# Tuning a nanobody against Bdm

The target is Bdm, the biofilm-dependent modulation protein. The site in question is mostly helical and mixes acidic side chains with exposed hydrophobic ones.

Target sequence: MFTYYSANTSTAQPALVHAIEQGLRAERGAVTEDDILMELTKWVEATDNDILSDIYQQTINYVVSGQHASL

Starting nanobody: QVQLVESGGGSVQAGGSLRLSCVASGDIDSIRLMGWFRQAPGKEREGVAALITRKRKPYYADSVKGRFTVSLDNAKNTVYLQMNSLKPEDTALYYCAAGRILVINLDNTDYVDYWGQGTQVTVSA

The predicted pose of the binder on its target:
């Protein structure tokens, strides 16, 4: 379990990771960190919106820092 | 598997220029990020520049911004590092790096999937 914060760039990362994880788990049953990172990678590549790109990249950094795994 | 082969290192005087090359071969389509790290004697390896290969979007360490340029030639599967206005502090072993994940934290090597052997750059005062 992890805690959501209101929508600003410093608190968006846990909510986004949770949403990705839940979507992948519903689709595939099990989710690895690599699955989450690959989804975020594809999202960075697909967007021309610099704000979204920054959010996705910060989310990658959040996942690789290990803060995601506080369940 | 991906293999990375660097070239272009050497010795120059401060203020000089060098261009490093890194040729990638093998499973090229798996690579999403390419870049350069460097390691000076007695220091930890640090990121210098990175490029999102599919967008050709570059990122630089603050210490090299405005002096170094990373670029990609898709036809040759080659990433370049143009180094201008070189300083003695740039002296290091420079490594080409590639990854399948867009980890653009220039201090984090845990997600680098492939490394070259390194090429020495020496900048004398």
């Amino acid at each position: 379990m992890f805690t959501y914060y209101s929508a600003n760039t410093s608190t968006a990362q846990p909510a986004l990771v949770h949403a990705i994880e839940q979507g992948l788990r519903a689709e595939r049953g099990a989710v690895t960190e690599d699955d989450i990172l690959m989804e975020l990678t594809k999202w960075v590549e697909a967007t021309d919106n610099d704000i979204l790109s920054d959010i996705y990249q910060q989310t990658i950094n959040y996942v690789v820092s290990g803060q995601h795994a506080s369940l | 598997q991906v293999q990375l082969v660097e070239s272009g290192g050497g010795s120059v005087q401060a203020g000089g220029s060098l261009r490093l090359s890194c040729v990638a071969s093998g499973d090229i389509d798996s690579i999403r990020l390419m870049g350069w790290f460097r390691q000076a004697p007695g220091k930890e390896r640090e990121g210098v520049a990175a490029l999102i290969t599919r967008k050709r979007k570059p990122y630089y360490a603050d210490s090299v911004k405005g002096r170094f340029t990373v670029s990609l030639d898709n036809a040759k599967n080659t990433v370049y590092l143009q180094m201008n206005s070189l300083k003695p502090e740039d002296t290091a072993l420079y490594y080409c790096a590639a990854g399948r994940i867009l980890v653009i934290n220039l201090d984090n090597t845990d997600y680098v999937d492939y490394w070259g052997q390194g090429t020495q750059v020496t900048v004398s005062a």

Residues are numbered sequentially along each chain, not by an antibody scheme. All structures and binding effects described here come from prediction rather than measurement. Each trial mutates the current lead, the best design so far, and is compared with it.

## R32M + Y111N

Binder R32, in CDR1, lies against target T41 and forms a salt bridge with E45. Y111, in CDR3, hydrogen-bonds to target E33 and covers L37 and V64. Should R32M + Y111N be avoided?

Yes, predicted binding drops sharply, and the complex cannot be modelled reliably. Losing a charge pair and an aromatic ring probably hurts, though their shares cannot be separated.

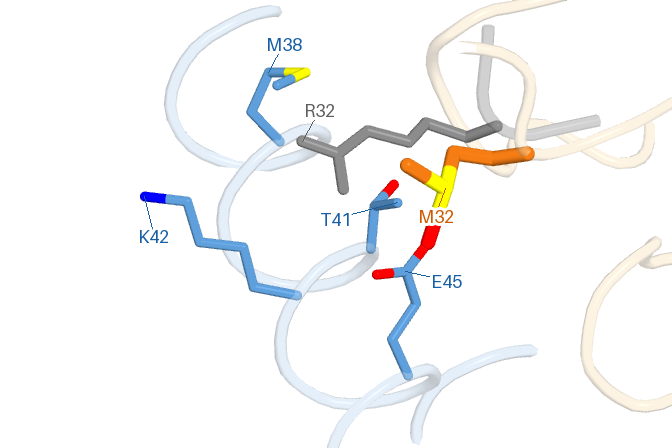
R32M near target M38, T41, K42 and E45, with the old side chain gray, the new one orange and target residues blue. Only one of the repeated predictions is pictured each time, with dashes for its possible hydrogen bonds; the text goes by what most predictions agree on, which may be fewer bonds.

## Y111T

Here only the binder tyrosine spanning target E33, L37 and V64 changes. Is Y111T one to keep or toss?

Toss; computed binding worsens, and the binder's placement becomes uncertain. Threonine retains a hydroxyl but is probably too short to reach the glutamate while covering both hydrophobic residues.

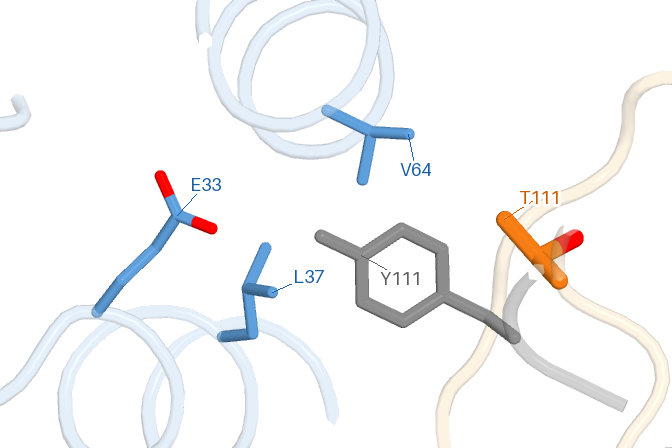
Y111T beside target E33, L37 and V64.

## I52E + R54E

In the binder's CDR2, I52 grazes target V44, while R54 pairs with target E45. Is this binder improved by I52E + R54E?

It appears not; predicted binding weakens. No dependable structure emerges, but two new negative charges near E45 would plausibly be repelled.

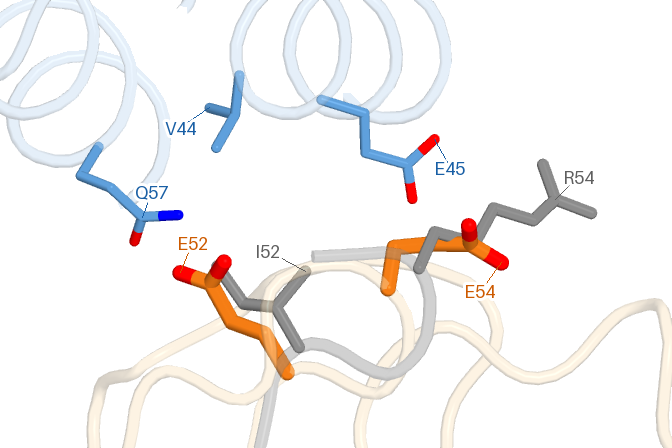
I52E + R54E with target V44, E45 and Q57.

## L102M

Binder L102, in CDR3, rests on target T41 and V44, and its backbone hydrogen-bonds to T41. Should L102M be avoided?

Yes, binding is expected to fall. The new contacts are uncertain, though a long, flexible methionine may fit this spot less neatly than a branched side chain.

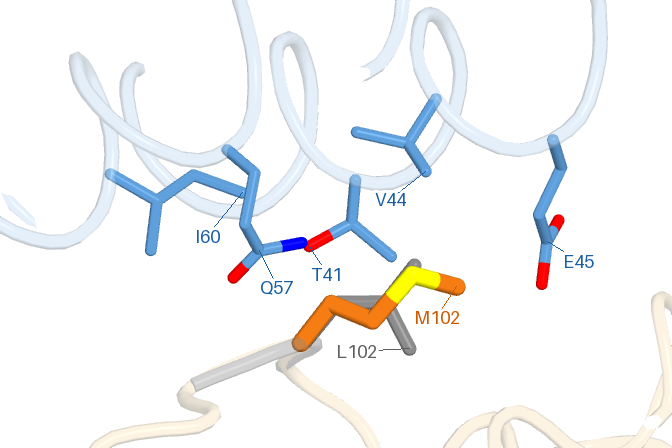
L102M among target T41, V44, E45, Q57 and I60.

## R32I + K55R

Binder R32 meets target T41 and E45. K55, in CDR2, leans on E45 too and hydrogen-bonds to the target backbone at V44 and T47. Does R32I + K55R stay or go?

It goes; predicted binding is far worse, with no trustworthy arrangement of the complex. Isoleucine cannot form the salt bridge, and the broader arginine tip may not fit where lysine does.

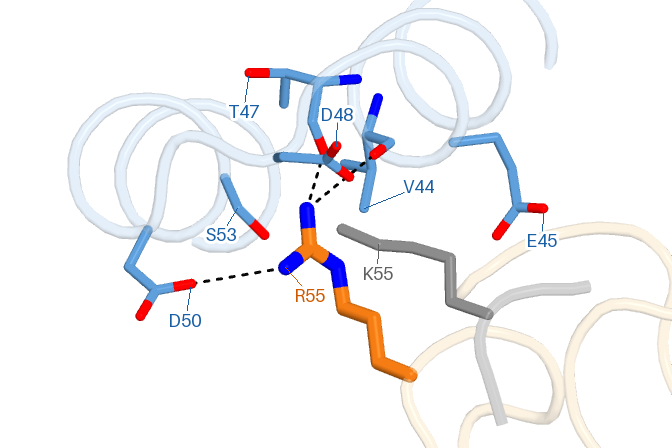
K55R near target V44, E45, T47, D48, D50 and S53.

## L102V + L106F

Binder L102 sits on target T41 and V44, whereas L106, further along CDR3, has no lasting target contact. Does L102V + L106F improve the binder?

It appears so: predicted binding strengthens, and this becomes the current lead. V102 gives up V44 but retains its packing and backbone hydrogen bond with T41, while F106 finds no steady partner. The contacts do not explain the gain, and neither mutation can claim it alone.

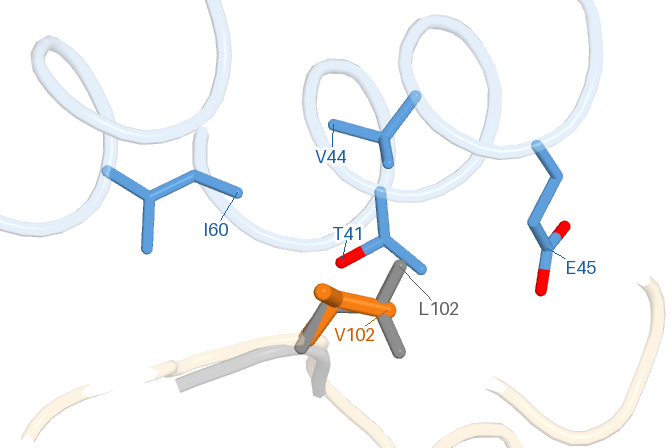
L102V beside target T41, V44, E45 and I60.

## K55G + I104T

Binder K55 touches target E45 and bonds to the backbone of V44 and T47. In CDR3, I104 makes a backbone hydrogen bond to target N61. Should K55G + I104T be avoided?

Yes, modelled binding falls steeply. G55 makes no consistent contact, and T104 bonds to target Q57 instead. That new bond probably cannot repay the lost ones, and glycine may also loosen CDR2.

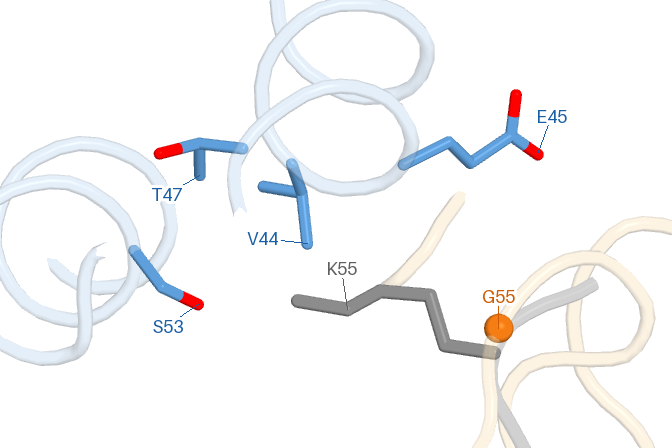
K55G with target V44, E45, T47 and S53.

## I28T + I101L

Binder I28, in CDR1, has no stable target contact, while I101, in CDR3, presses on target L37. Keep or toss I28T + I101L?

Keep; predicted binding improves, and both mutations join the current lead. L101 reaches target M38 as well as L37, and binder R32 now meets M38 too. Wider hydrophobic coverage is a plausible cause, although T28, still without a steady contact, could help indirectly.

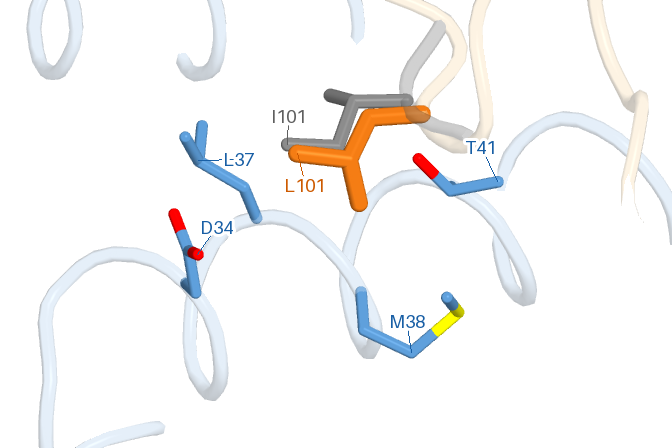
I101L against target D34, L37, M38 and T41.

## L101K + V102L

Binder L101 covers target L37 and M38, and its neighbour V102 holds target T41. Is the binder better with L101K + V102L?

It appears not; computed binding is much weaker. Yet K101 keeps both contacts and adds a salt bridge to target D34, while L102 regains V44 and adds a backbone bond to Q57. Binder R32 loses M38. Placing a charge on a hydrophobic patch may cost more than these additions return, and the bulkier residue at 102 may contribute.

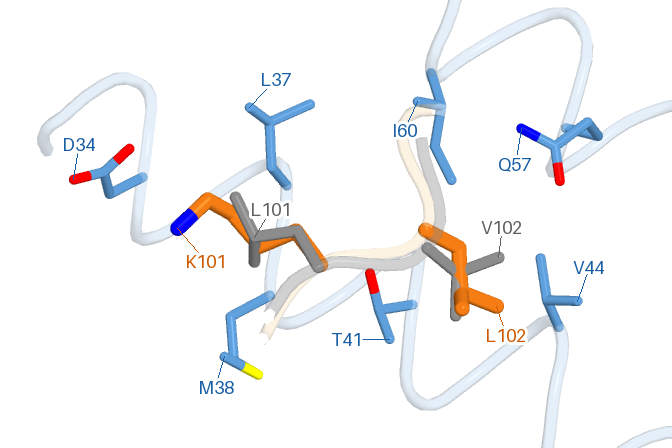
L101K + V102L amid target D34, L37, M38, T41, V44, Q57 and I60.

## R32Y + V102F

Binder R32 stretches over target M38 and T41 and pairs with E45, while V102 also rests on T41. Should R32Y + V102F be avoided?

Yes, the predicted loss of binding is large, and no convincing binding geometry remains. Two rings may crowd the area around T41, and tyrosine offers E45 no positive charge.

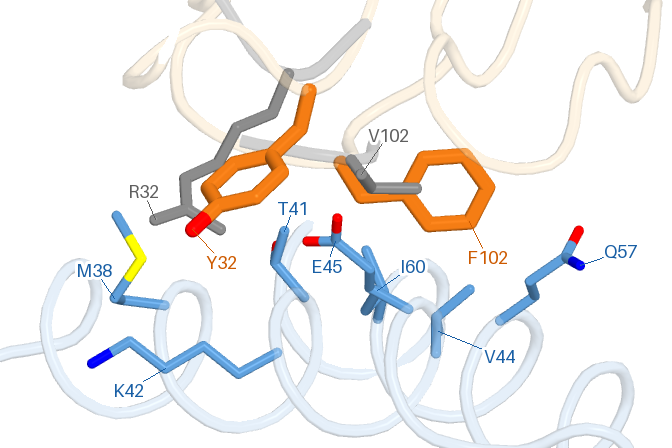
R32Y + V102F near target M38, T41, K42, V44, E45, Q57 and I60.

## N105K

Binder N105, in CDR3, only brushes target N61 and V64. For binding, is N105K a keep or a toss?

Either; predicted binding is about the same, so the current lead stands. K105 settles against V64, but this contact seems too peripheral to matter.

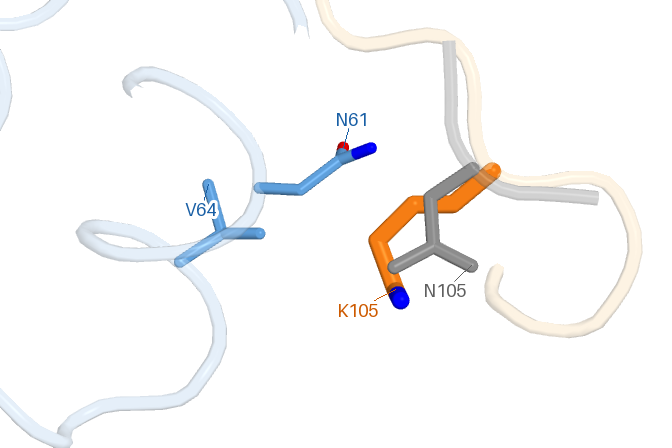
N105K beside target N61 and V64.

## L101I + N105S

Binder L101 spans target L37 and M38, and N105 skims N61 and V64. Does L101I + N105S make a better binder?

It seems not; modelled binding declines. Both I101 and binder R32 lose touch with M38, and S105 has no persistent contact. This supports the value of covering M38, though the serine's part is not isolated.

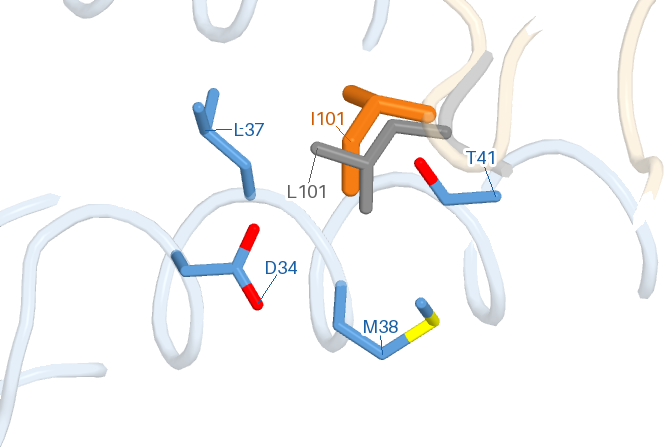
L101I with target D34, L37, M38 and T41.

## R54M + L101G

Binder R54 forms a salt bridge with target E45, while L101 shields target L37 and M38. Is R54M + L101G best avoided?

Yes, predicted binding plunges, leaving the binder's position unresolved. The pair removes both a positive charge and a whole hydrophobic side chain, and either loss could be costly.

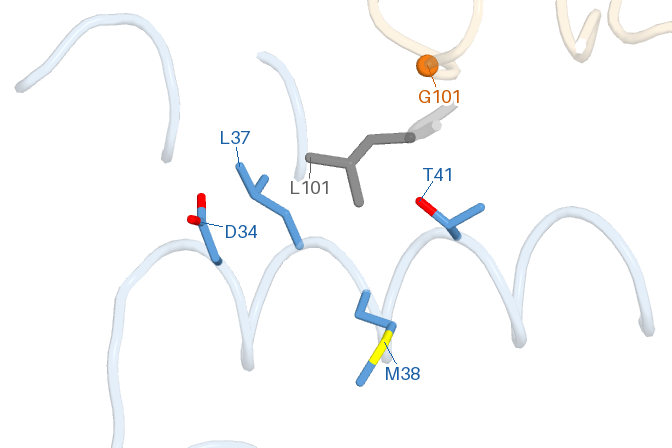
L101G near target D34, L37, M38 and T41.

## Y59W + Y111N

In the current lead, Y59 of CDR2 lightly touches target S53, and Y111 engages target E33, L37 and V64. Keep or toss Y59W + Y111N?

Toss; binding is predicted to worsen. W59 merely grazes target S53 and D54, while N111 retains only V64. Losing E33 and L37 is a likely cause, consistent with the result for Y111T.

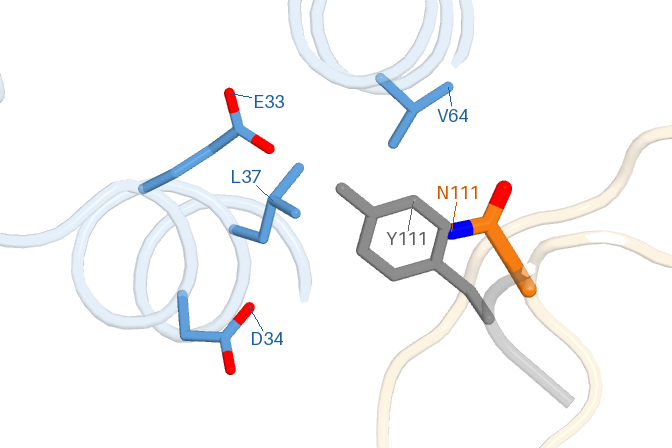
Y111N beside target E33, D34, L37 and V64.

## N108Y

Binder N108, in CDR3, makes only glancing contact with target V64. Is this binder improved by N108Y?

It appears not; computed binding hardly moves, and the mutation is left behind. Y108 lies against target V64 and H68 and hydrogen-bonds to the histidine, so extra contacts alone do not account for the outcome.

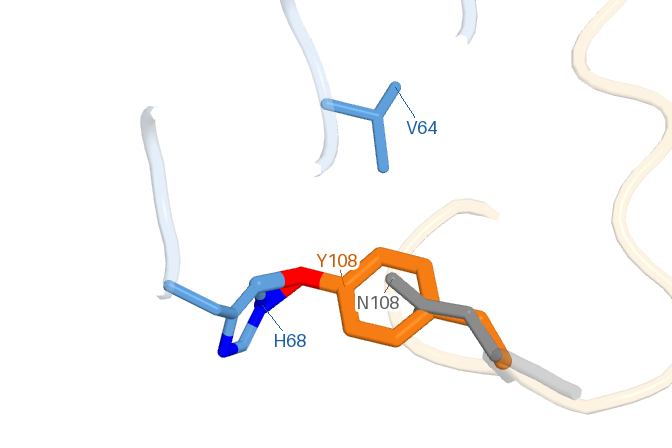
N108Y with target V64 and H68.

## R100F

Binder R100, in CDR3, forms a salt bridge with target D34. Should R100F be avoided?

Not necessarily; it is predicted to be roughly neutral, though the current lead keeps its arginine. F100 loses the bridge and just brushes target M38. Perhaps this charge pair gains little over the same groups interacting with water.

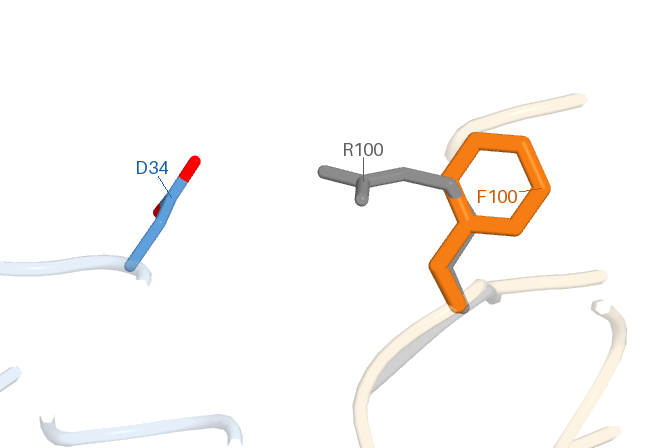
R100F near target D34.

## L101F

Binder L101 lies across target L37 and M38. Does L101F stay or go?

It stays; predicted binding improves. F101 covers both residues and extends to target D34. Elsewhere, binder R54 loses its salt bridge to E45, and K55 its bond to the V44 backbone. The broader ring probably fits the helix surface well enough to outweigh those losses.

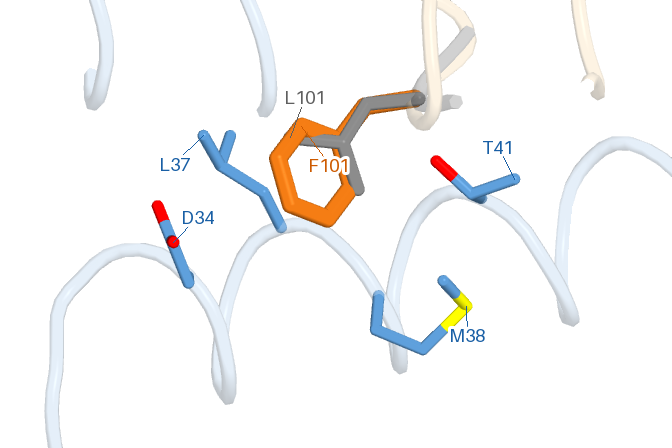
L101F against target D34, L37, M38 and T41.

## What Bdm wants from a binder

The best design overall carries I28T + I101F + L102V + L106F relative to the start. Its predicted binding is far better, and its interface is modelled with confidence.

Final nanobody: QVQLVESGGGSVQAGGSLRLSCVASGDTDSIRLMGWFRQAPGKEREGVAALITRKRKPYYADSVKGRFTVSLDNAKNTVYLQMNSLKPEDTALYYCAAGRFVVINFDNTDYVDYWGQGTQVTVSA

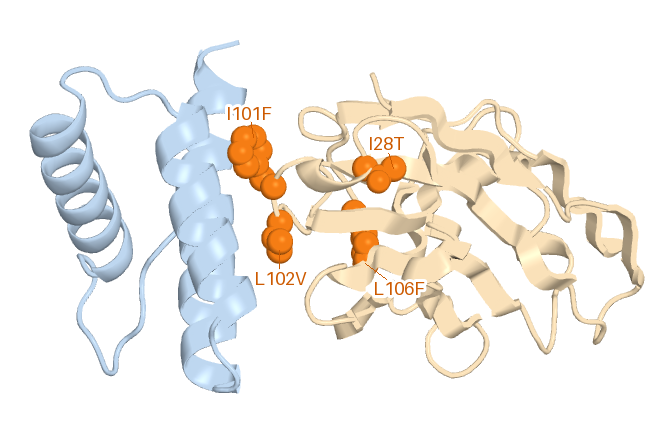
The final complex, with the target pale blue, the binder pale orange and side chains that differ from the start as orange spheres.

The predictions favor a hydrophobic centre built from CDR3. Binder position 101 does best with a broad nonpolar side chain, phenylalanine among those tried, over target L37 and M38. Compact V102 suits target T41, although its benefit is never tested alone. V103 covers target I60 and V64, and Y111 supplies a ring for L37 and V64 and a hydroxyl for E33.

Around that centre, the favored design holds positive side chains: binder R32, R54 and K55 near target E45, with K55 also bonding to the T47 backbone, and K57 opposite D50. Binder Y59 adds a hydrogen bond to target Q57. Binder positions 100, 105 and 108 each tolerate a substitution without predicted gain.

The predictions argue against shortening Y111 or placing methionine at 102. Less directly, paired mutations warn against replacing R32 or K55, adding acids to CDR2, putting a ring at 102, and using lysine or glycine at 101.